User: The target is a phasin family protein from Hyphomicrobiales, possibly a single domain of it, and the binder is a nanobody.

Target: MAYGKLSENGLKTAIDQTKEAIQRGHDLLKTVAEKPTTKGLELVAASTPLLIEKLEQDLAKLEKALEKKSKA

Starting design: QVQLQESGGGLVQPGGSLRLSCAASGSISNIDLMGWYRQVPGKERELVATIHDNGRTNFADSARGRFTISRGNAKNTVYLQMNNLKPEDTAVYYCWSIIDLYTWEDTWGQGTQVTVSS

Folding the sequences together gives this model.
């Protein structure tokens, strides 16, 4: 997505959605840690930190775009 | 909607090889994680291997050293190369993907039968 095309409200919404997605990834990790007998979820948990990292990179770009838009 | 289609299953002798393919189609924007599960009738599905869009891979212990996983040039196709196949590898193999990282929604293919028997 070209973040520079979003309005200020659009950027705020995308930031909130990205933060919620990051929290869902952390909740998955917590669920797996509390119930380690769930077959198959261990490999999903092993991949989850990399997916959270990608979301955190998206969040950083969105926050930079919002900062630029509010200075304009 | 993303759809996954497997191919390449079949009957093979012990020690043989098969290559499974999975193609993603539909409303594809960016598929970050794809992989393979397998299921023996009467048992739960188990993860076999995953691959990220950056090429990083993970394998279940039963697959490590015998199977490899790769993505096609467009990153919407995944391949599972299975070598030195054993009767215990007999299962339905399902392609799997995270299709929306923001909701953590995933999807499954229809499955392809792999049978290892002499």
């Amino acid at each position: 997505m070209a973040y520079g095309k979003l309005s200020e409200n659009g950027l705020k919404t995308a930031i909130d959605q990205t933060k919620e997605a990051i929290q869902r990834g952390h909740d998955l990790l917590k669920t797996v840690a509390e119930k380690p007998t769930t077959k198959g979820l261990e490999l999903v948990a092993a991949s989850t930190p990399l997916l959270i990292e990608k979301l955190e990179q998206d969040l950083a770009k969105l926050e930079k775009a919002l900062e630029k838009k509010s200075k304009a | 909607q993303v759809q996954l289609q497997e191919s390449g299953g079949g009957l093979v002798q012990p020690g043989g090889s098969l290559r499974l393919s999975c193609a993603a189609s539909g409303s594809i924007s960016n598929i970050d994680l794809m992989g393979w599960y397998r299921q023996v009738p009467g048992k739960e599905r188990e993860l076999v291997a995953t691959i990220h869009d950056n090429g990083r891979t993970n394998f279940a212990d039963s697959a490590r050293g015998r199977f490899t996983i790769s993505r096609g040039n467009a990153k919407n196709t995944v391949y599972l190369q299975m070598n030195n196949l054993k009767p215990e590898d007999t299962a339905v193999y399902y392609c799997w993907s995270i299709i929306d990282l923001y909701t953590w929604e995933d999807t499954w293919g229809q499955g392809t039968q792999v049978t290892v028997s002499s």

How does the design sit?

Expert: All structures and binding effects here are computed estimates, untested by experiment. Numbering is sequential along each chain, not an antibody scheme.

The nanobody lies against the target's helices. In CDR3, Trp104 nestles among target Arg24, Gly25, Thr48 and Leu51, Leu101 covers target Leu51 and Leu55, and Tyr102 reaches target Thr18 and Asp58. CDR1's Leu33 and CDR2's His52 meet the surface around target Ser47, while binder Asp32 and Asp53 form salt bridges with target Lys54.

User: Does Phe59Ile/Trp104Phe do anything to binding at all?

Expert: Yes, it is predicted to weaken it, and the mutant has no reliable pose. Phe59 in CDR2 only grazes target Leu43, but Trp104 hydrogen-bonds to the target Ala21 backbone. Phenylalanine is smaller and lacks the ring NH, a plausible cause, though the edits are not separated.

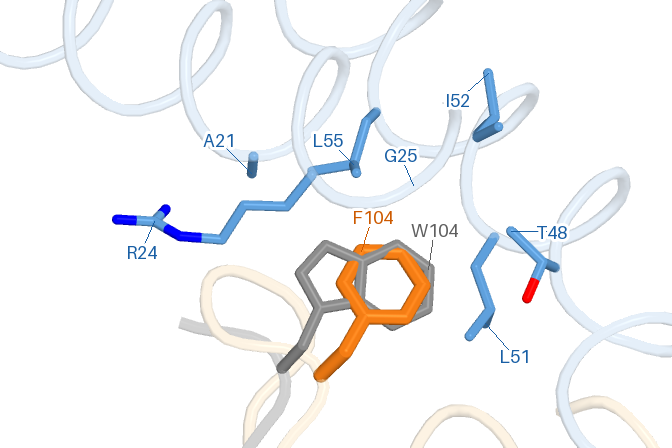
Trp104Phe near target Ala21, Arg24, Gly25 and Leu51, with the old side chain gray, the new one orange and target residues blue. Each close-up shows one of several predicted models, with close polar atoms joined by dashes; only those that persist from model to model count as bonds in the text.

User: If Tyr102Met went in, would the complex be more or less stable?

Expert: About equally stable in the model. Methionine gives up target Leu55 and the hydrogen bond to Asp58, but keeps Thr18, Ala21 and the backbone bond to Arg24, and adds Gln17. Its flexible chain may compensate by packing differently. The starting design remains the working design.

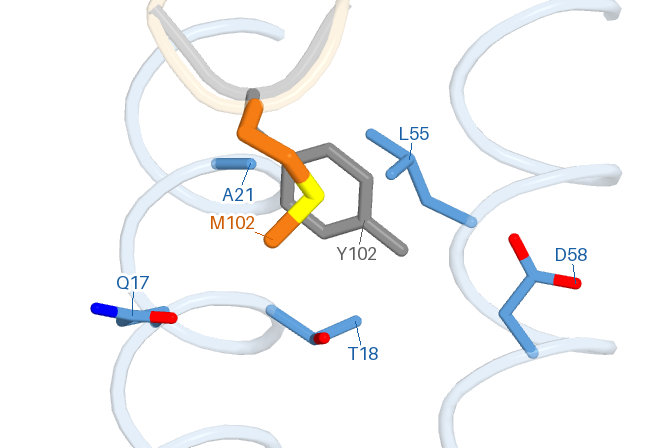
Tyr102Met beside target Gln17, Thr18, Ala21, Leu55 and Asp58.

User: Explain what Ser29Phe/Asp32His does to binding.

Expert: It leaves predicted binding about unchanged and is not kept. In CDR1, position 29 has no lasting target contact either way. His32 still rests against target Lys54 but loses the salt bridge and the Leu51 contact, suggesting that this charge pair is dispensable.

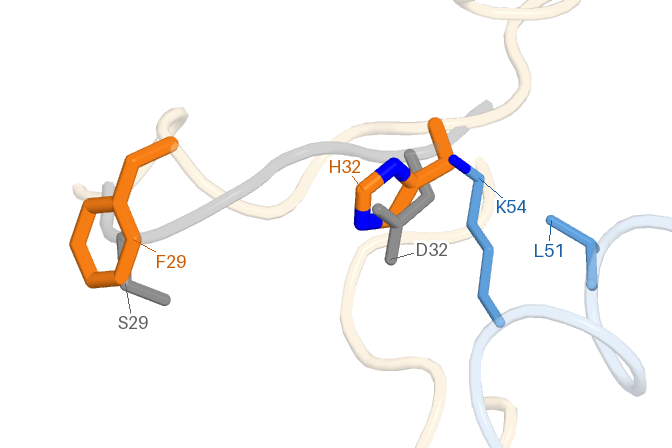
Asp32His and Ser29Phe, with target Leu51 and Lys54.

User: How does Asn30Tyr/Leu101Ile/Trp104Arg alter recognition of the target?

Expert: Predicted recognition worsens sharply, with no dependable pose. Asn30 in CDR1 only brushes target Lys54. Isoleucine changes the branching against target Leu51 and Leu55, and Arg104 brings positive charge to a largely nonpolar site beside target Arg24. Either could hurt.

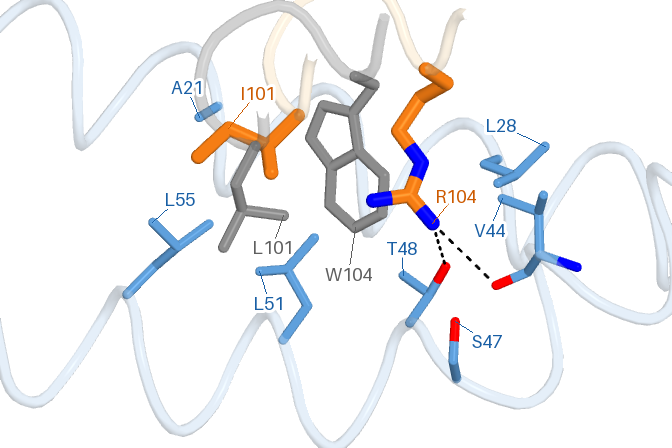
Trp104Arg and Leu101Ile among target Ala21, Leu28, Thr48, Leu51 and Leu55.

User: Give me a call on Asn30Asp/Tyr102Trp/Thr103Asp: keep, cut or indifferent?

Expert: Cut; modelled binding worsens and the placement becomes uncertain. Asn30 and Thr103 have only marginal contacts, with target Lys54 and Arg24 respectively. Tryptophan may fit poorly where Tyr102 bonds to target Asp58, but the new negative charges could also contribute.

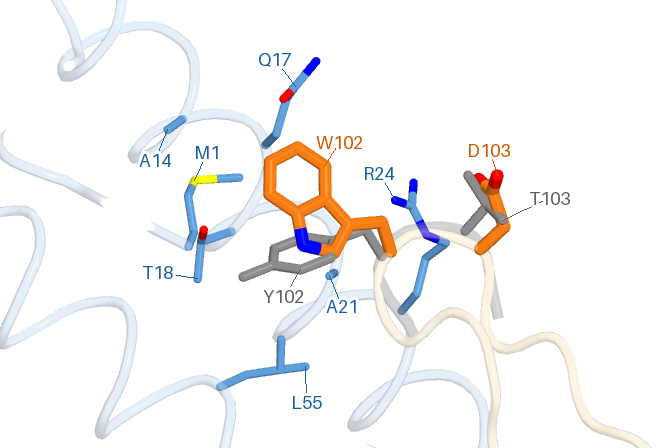
Tyr102Trp and Thr103Asp near target Gln17, Thr18, Ala21 and Arg24.

User: Would a Thr57Ala mutant lose grip on the target?

Expert: No, its grip is predicted to tighten, and it becomes the working design. Neither side chain at this CDR2 position holds the target. Neighbouring Asn58 gains packing on target Ala46, while binder Asp32 loses packing on target Lys54. The benefit looks indirect, perhaps from the loop settling differently.

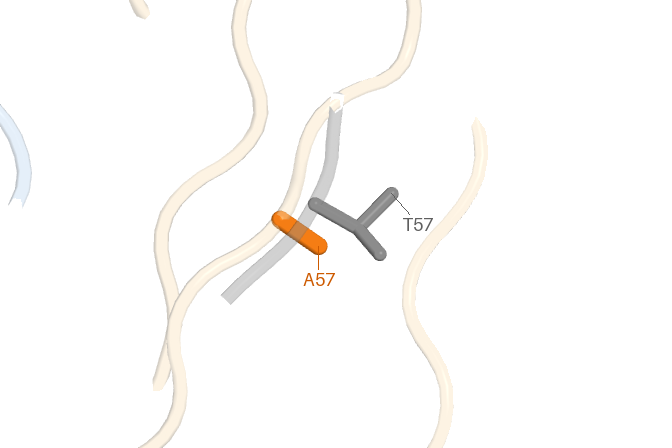
Thr57Ala, with no target residue close enough to draw.

User: Does Asn58Pro/Tyr102Thr affect binding?

Expert: Yes, it is expected to weaken it greatly, and no convincing pose emerges. Binder Asn58 lies against target Leu43 and Ala46 and hydrogen-bonds to Ser47. Proline removes that amide and constrains the backbone, while Thr102 is probably too short to span target Thr18, Leu55 and Asp58.

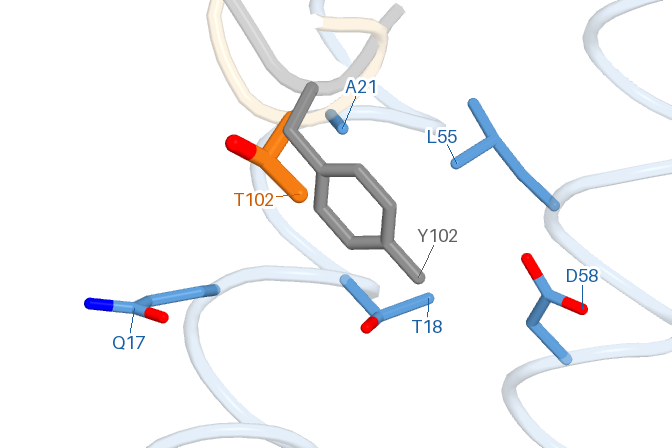
Tyr102Thr beside target Thr18, Ala21, Leu55 and Asp58.

User: With Tyr102His, would the complex be more or less stable?

Expert: Much less stable, by prediction. Histidine keeps target Thr18 and Leu55 but loses Ala21 and the hydrogen bonds to Arg24 and Asp58. Binder Thr103 picks up the Arg24 bond, while binder His52 loses its bond to target Ser47. In this setting, the shorter ring seems to leave its polar atoms without partners.

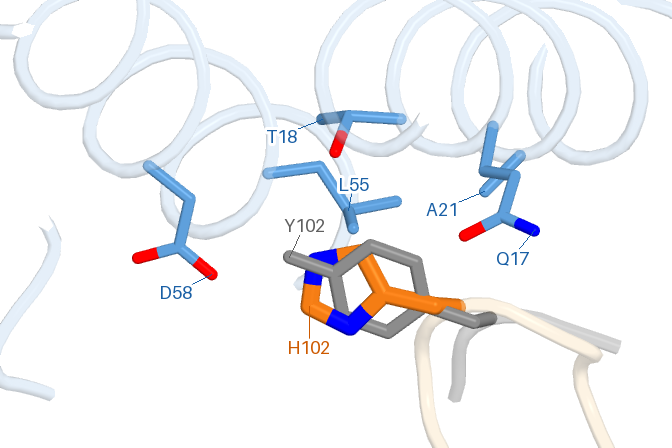
Tyr102His with target Thr18, Ala21, Leu55 and Asp58.

User: Explain the effect of His52Trp.

Expert: It severely impairs predicted binding, leaving no trustworthy pose. His52 bonds to the target Ser47 backbone and fits against Leu50 and Leu51. A double ring probably overfills this close approach to the helix.

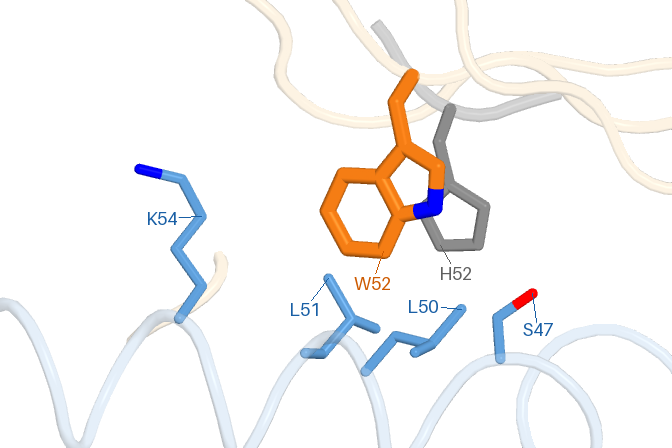
His52Trp against target Ser47, Leu50, Leu51 and Lys54.

User: How does Asp32Thr/Asn58Glu/Trp104Phe change recognition?

Expert: Modelled recognition becomes far worse, with no settled placement. The mutant removes the charge paired with target Lys54, puts an acid beside target Leu43 and Ala46, and drops the NH that bonds to target Ala21. Both mutants containing Phe104 fare badly, though neither isolates it.

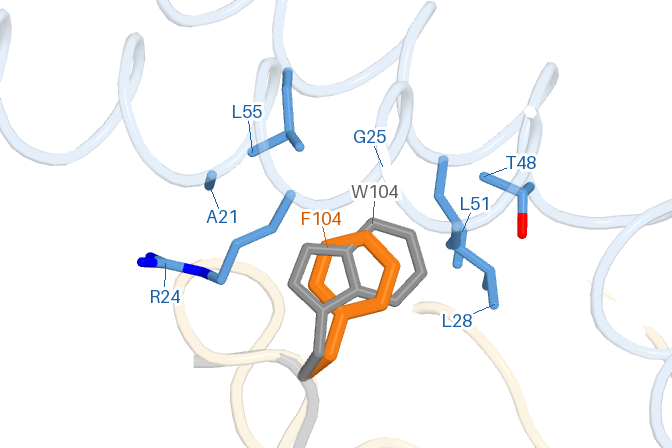
Trp104Phe among target Ala21, Arg24, Gly25, Leu28 and Leu51.

User: Keep, cut or indifferent on Ile28Val/Asp53Glu/Tyr102His?

Expert: Keep; predicted binding improves, making this the working design. His102 now hydrogen-bonds to target Thr18 and Asp58 while packing on Leu55. Val28 in CDR1 and Glu53 in CDR2 make no persistent target contact. Both salt bridges to target Lys54 disappear, and binder Leu101 packs against that lysine. Binder Leu33 trades target Leu51 for Val44, and binder Thr50 moves its hydrogen bond from target Ser47 to the Leu43 backbone.

Since His102 alone scores so poorly, its companions may permit a shift that lets the ring find partners.

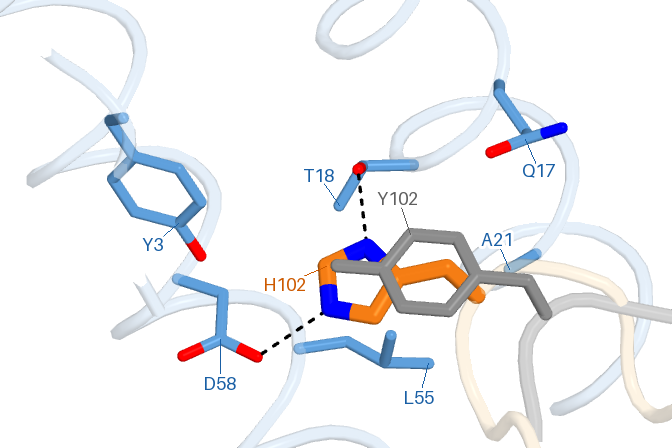
Tyr102His near target Tyr3, Thr18, Leu55 and Asp58.

User: Would Leu33Val/Thr50Val/Trp104Val loosen the grip?

Expert: Yes, drastically in the prediction, and no credible pose remains. Val33 has less reach toward target Val44 and Ser47, and Val50 lacks the hydroxyl for bonding to target Leu43. Val104 likely leaves much of the space between target Ala21, Leu28 and Leu51 empty. Their shares cannot be separated.

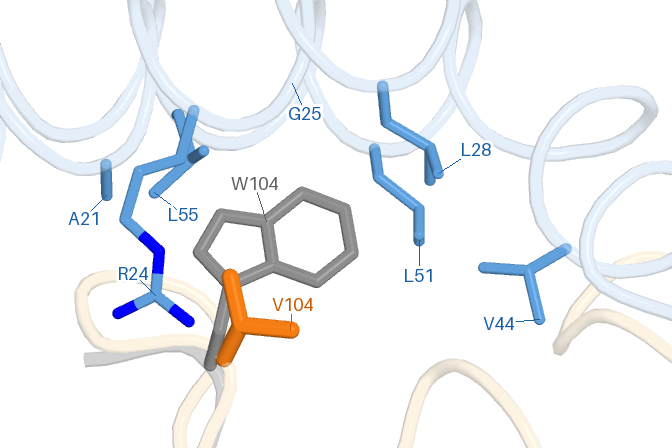
Trp104Val laid onto the earlier design's pose, with target Ala21, Arg24, Leu28 and Leu51.

User: Does Glu53Asp/His102Tyr do anything to binding?

Expert: Yes, it weakens computed binding. Both salt bridges to target Lys54 return, and Tyr102 regains its old contacts. However, the hydrogen bonds to target Thr18 and Leu43 go, along with Leu101's packing on that lysine. Val28 is still present, so the earlier gain appears to need Glu53 and His102 rather than valine alone.

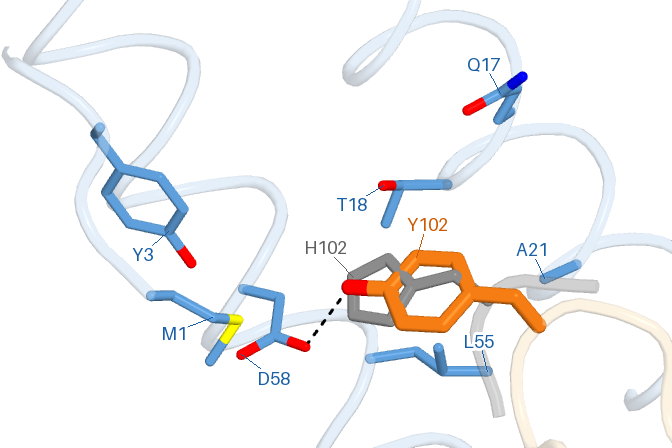
His102Tyr beside target Thr18, Ala21, Leu55 and Asp58.

User: Would Asp32Asn make the complex more or less stable?

Expert: About equally stable in the model, so Asp32 stays. It now only skims target Leu51 and Lys54, and asparagine just brushes Leu51. With no salt bridge to lose, removing the charge apparently costs little.

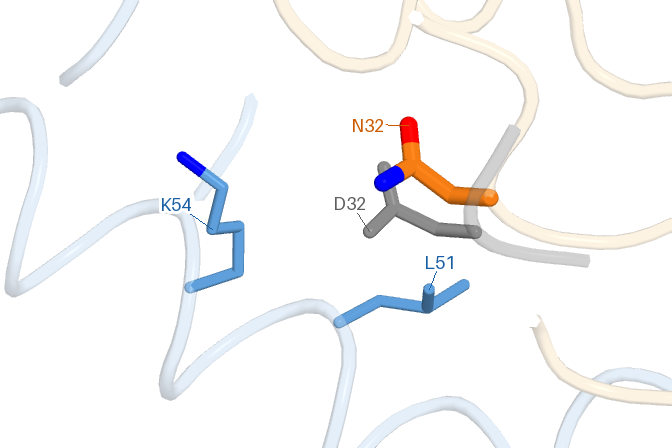
Asp32Asn with target Leu51 and Lys54.

User: Explain what Leu101Phe/Thr103Tyr does.

Expert: It strongly impairs predicted binding. Phe101 keeps target Lys54 and Leu55 but loses Leu51, and binder His102 stops packing on target Asp58. Tyr103 retains threonine's contacts with target Gln17 and Arg24. The added bulk may unseat CDR3, and salt bridges from binder Asp32 and Glu53 to target Lys54 do not rescue it.

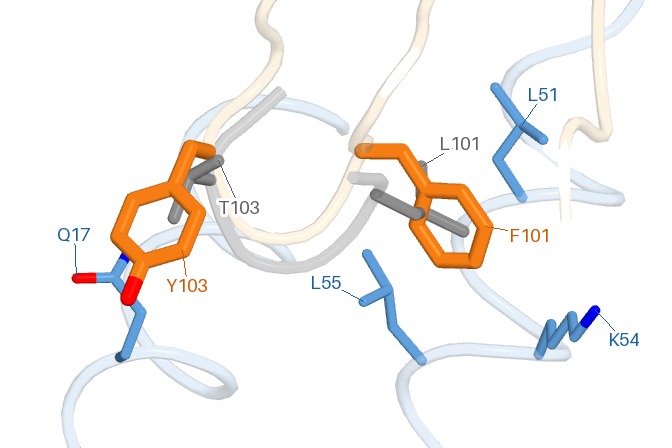
Leu101Phe and Thr103Tyr near target Gln17, Leu51, Lys54 and Leu55.

User: How does Arg56Tyr/Leu101Met alter recognition?

Expert: Recognition is predicted to worsen greatly. Tyr56 in CDR2 packs on target Leu50, which arginine only grazes. Met101 keeps target Leu51 and Leu55 but loses Lys54, which pairs with binder Asp32 again, and binder Thr103 leaves target Gln17. These modest changes do not fully explain so large a drop.

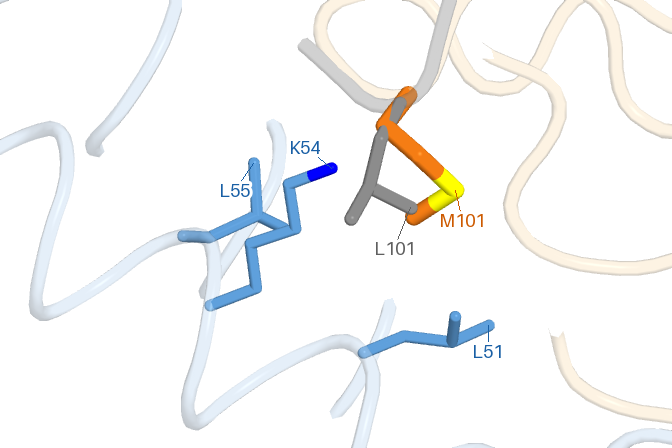
Leu101Met against target Leu51, Lys54 and Leu55.

User: What is your call on Leu33Phe/Asn54Gln/Leu101Ser?

Expert: Cut; expected binding is far worse, and the pose is unresolved. Small, polar Ser101 would presumably uncover target Leu51 and Leu55, while Phe33 may crowd target Val44 and Ser47. Binder Asn54 in CDR2 hardly reaches target Leu50, making its edit a less obvious suspect.

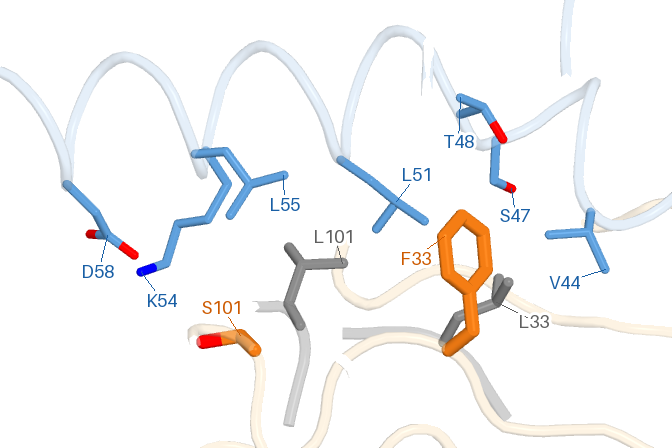
Leu101Ser and Leu33Phe laid onto the earlier design's pose, with target Val44, Ser47, Leu51 and Leu55.

User: Would the Ile31Leu/Arg56Gly mutant lose grip?

Expert: No, the modelled grip tightens, and it becomes the working design. Position 31 in CDR1 stays off the target. Gly56 gives up arginine's glancing contacts with target Ala46 and Leu50, and binder Thr103 loses target Gln17. The contacts do not explain the gain; glycine might ease the CDR2 turn, but neither edit is isolated.

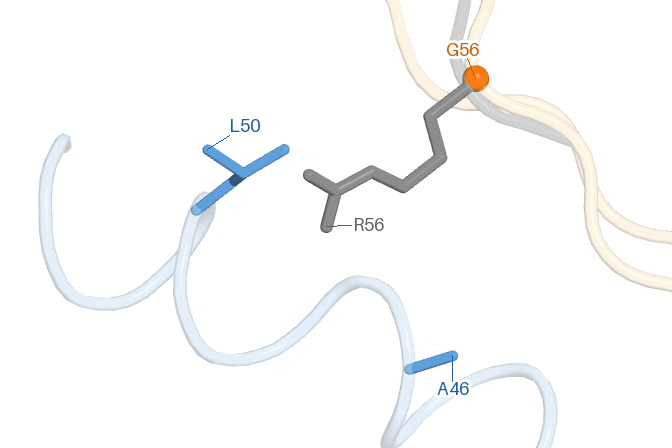
Arg56Gly near target Ala46 and Leu50.

User: Which design is best overall, and what does this target want?

Expert: That last mutant, predicted to bind far better than the start, with a confidently modelled interface. It carries Ile28Val/Ile31Leu/Asp53Glu/Arg56Gly/Thr57Ala/Tyr102His.

Final design: QVQLQESGGGLVQPGGSLRLSCAASGSVSNLDLMGWYRQVPGKERELVATIHENGGANFADSARGRFTISRGNAKNTVYLQMNNLKPEDTAVYYCWSIIDLHTWEDTWGQGTQVTVSS

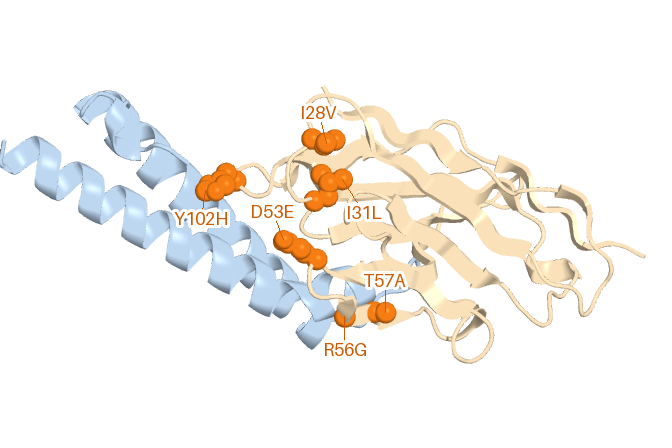
The whole final complex, with the target pale blue, the binder pale orange and side chains that differ from the start as orange spheres.

The predictions favor a closely fitted CDR3. Trp104 supplies a large ring against target Ala21, Arg24, Gly25, Leu28 and Leu51, plus a hydrogen bond to the Ala21 backbone. Leu101 covers target Leu51, Lys54 and Leu55. Every mutant replacing either fares worse, although always alongside other edits. Position 102 favors histidine bonding to target Thr18 and Asp58, but only with its companion edits, probably Glu53 above all. Thr103's backbone holds target Arg24.

Elsewhere, the models favor moderate side chains: binder Leu33 on target Val44 and Ser47, His52 on target Leu50, and Thr50, Asn58 and framework Leu47 around target Leu43. Small residues suit binder positions 56 and 57, outside the contact surface.

The predictions argue against tryptophan at 52, shrinking or charging 104, and reshaping 101. They also give no reason to chase salt bridges with target Lys54, which appear in several poorer mutants and are absent from the best design.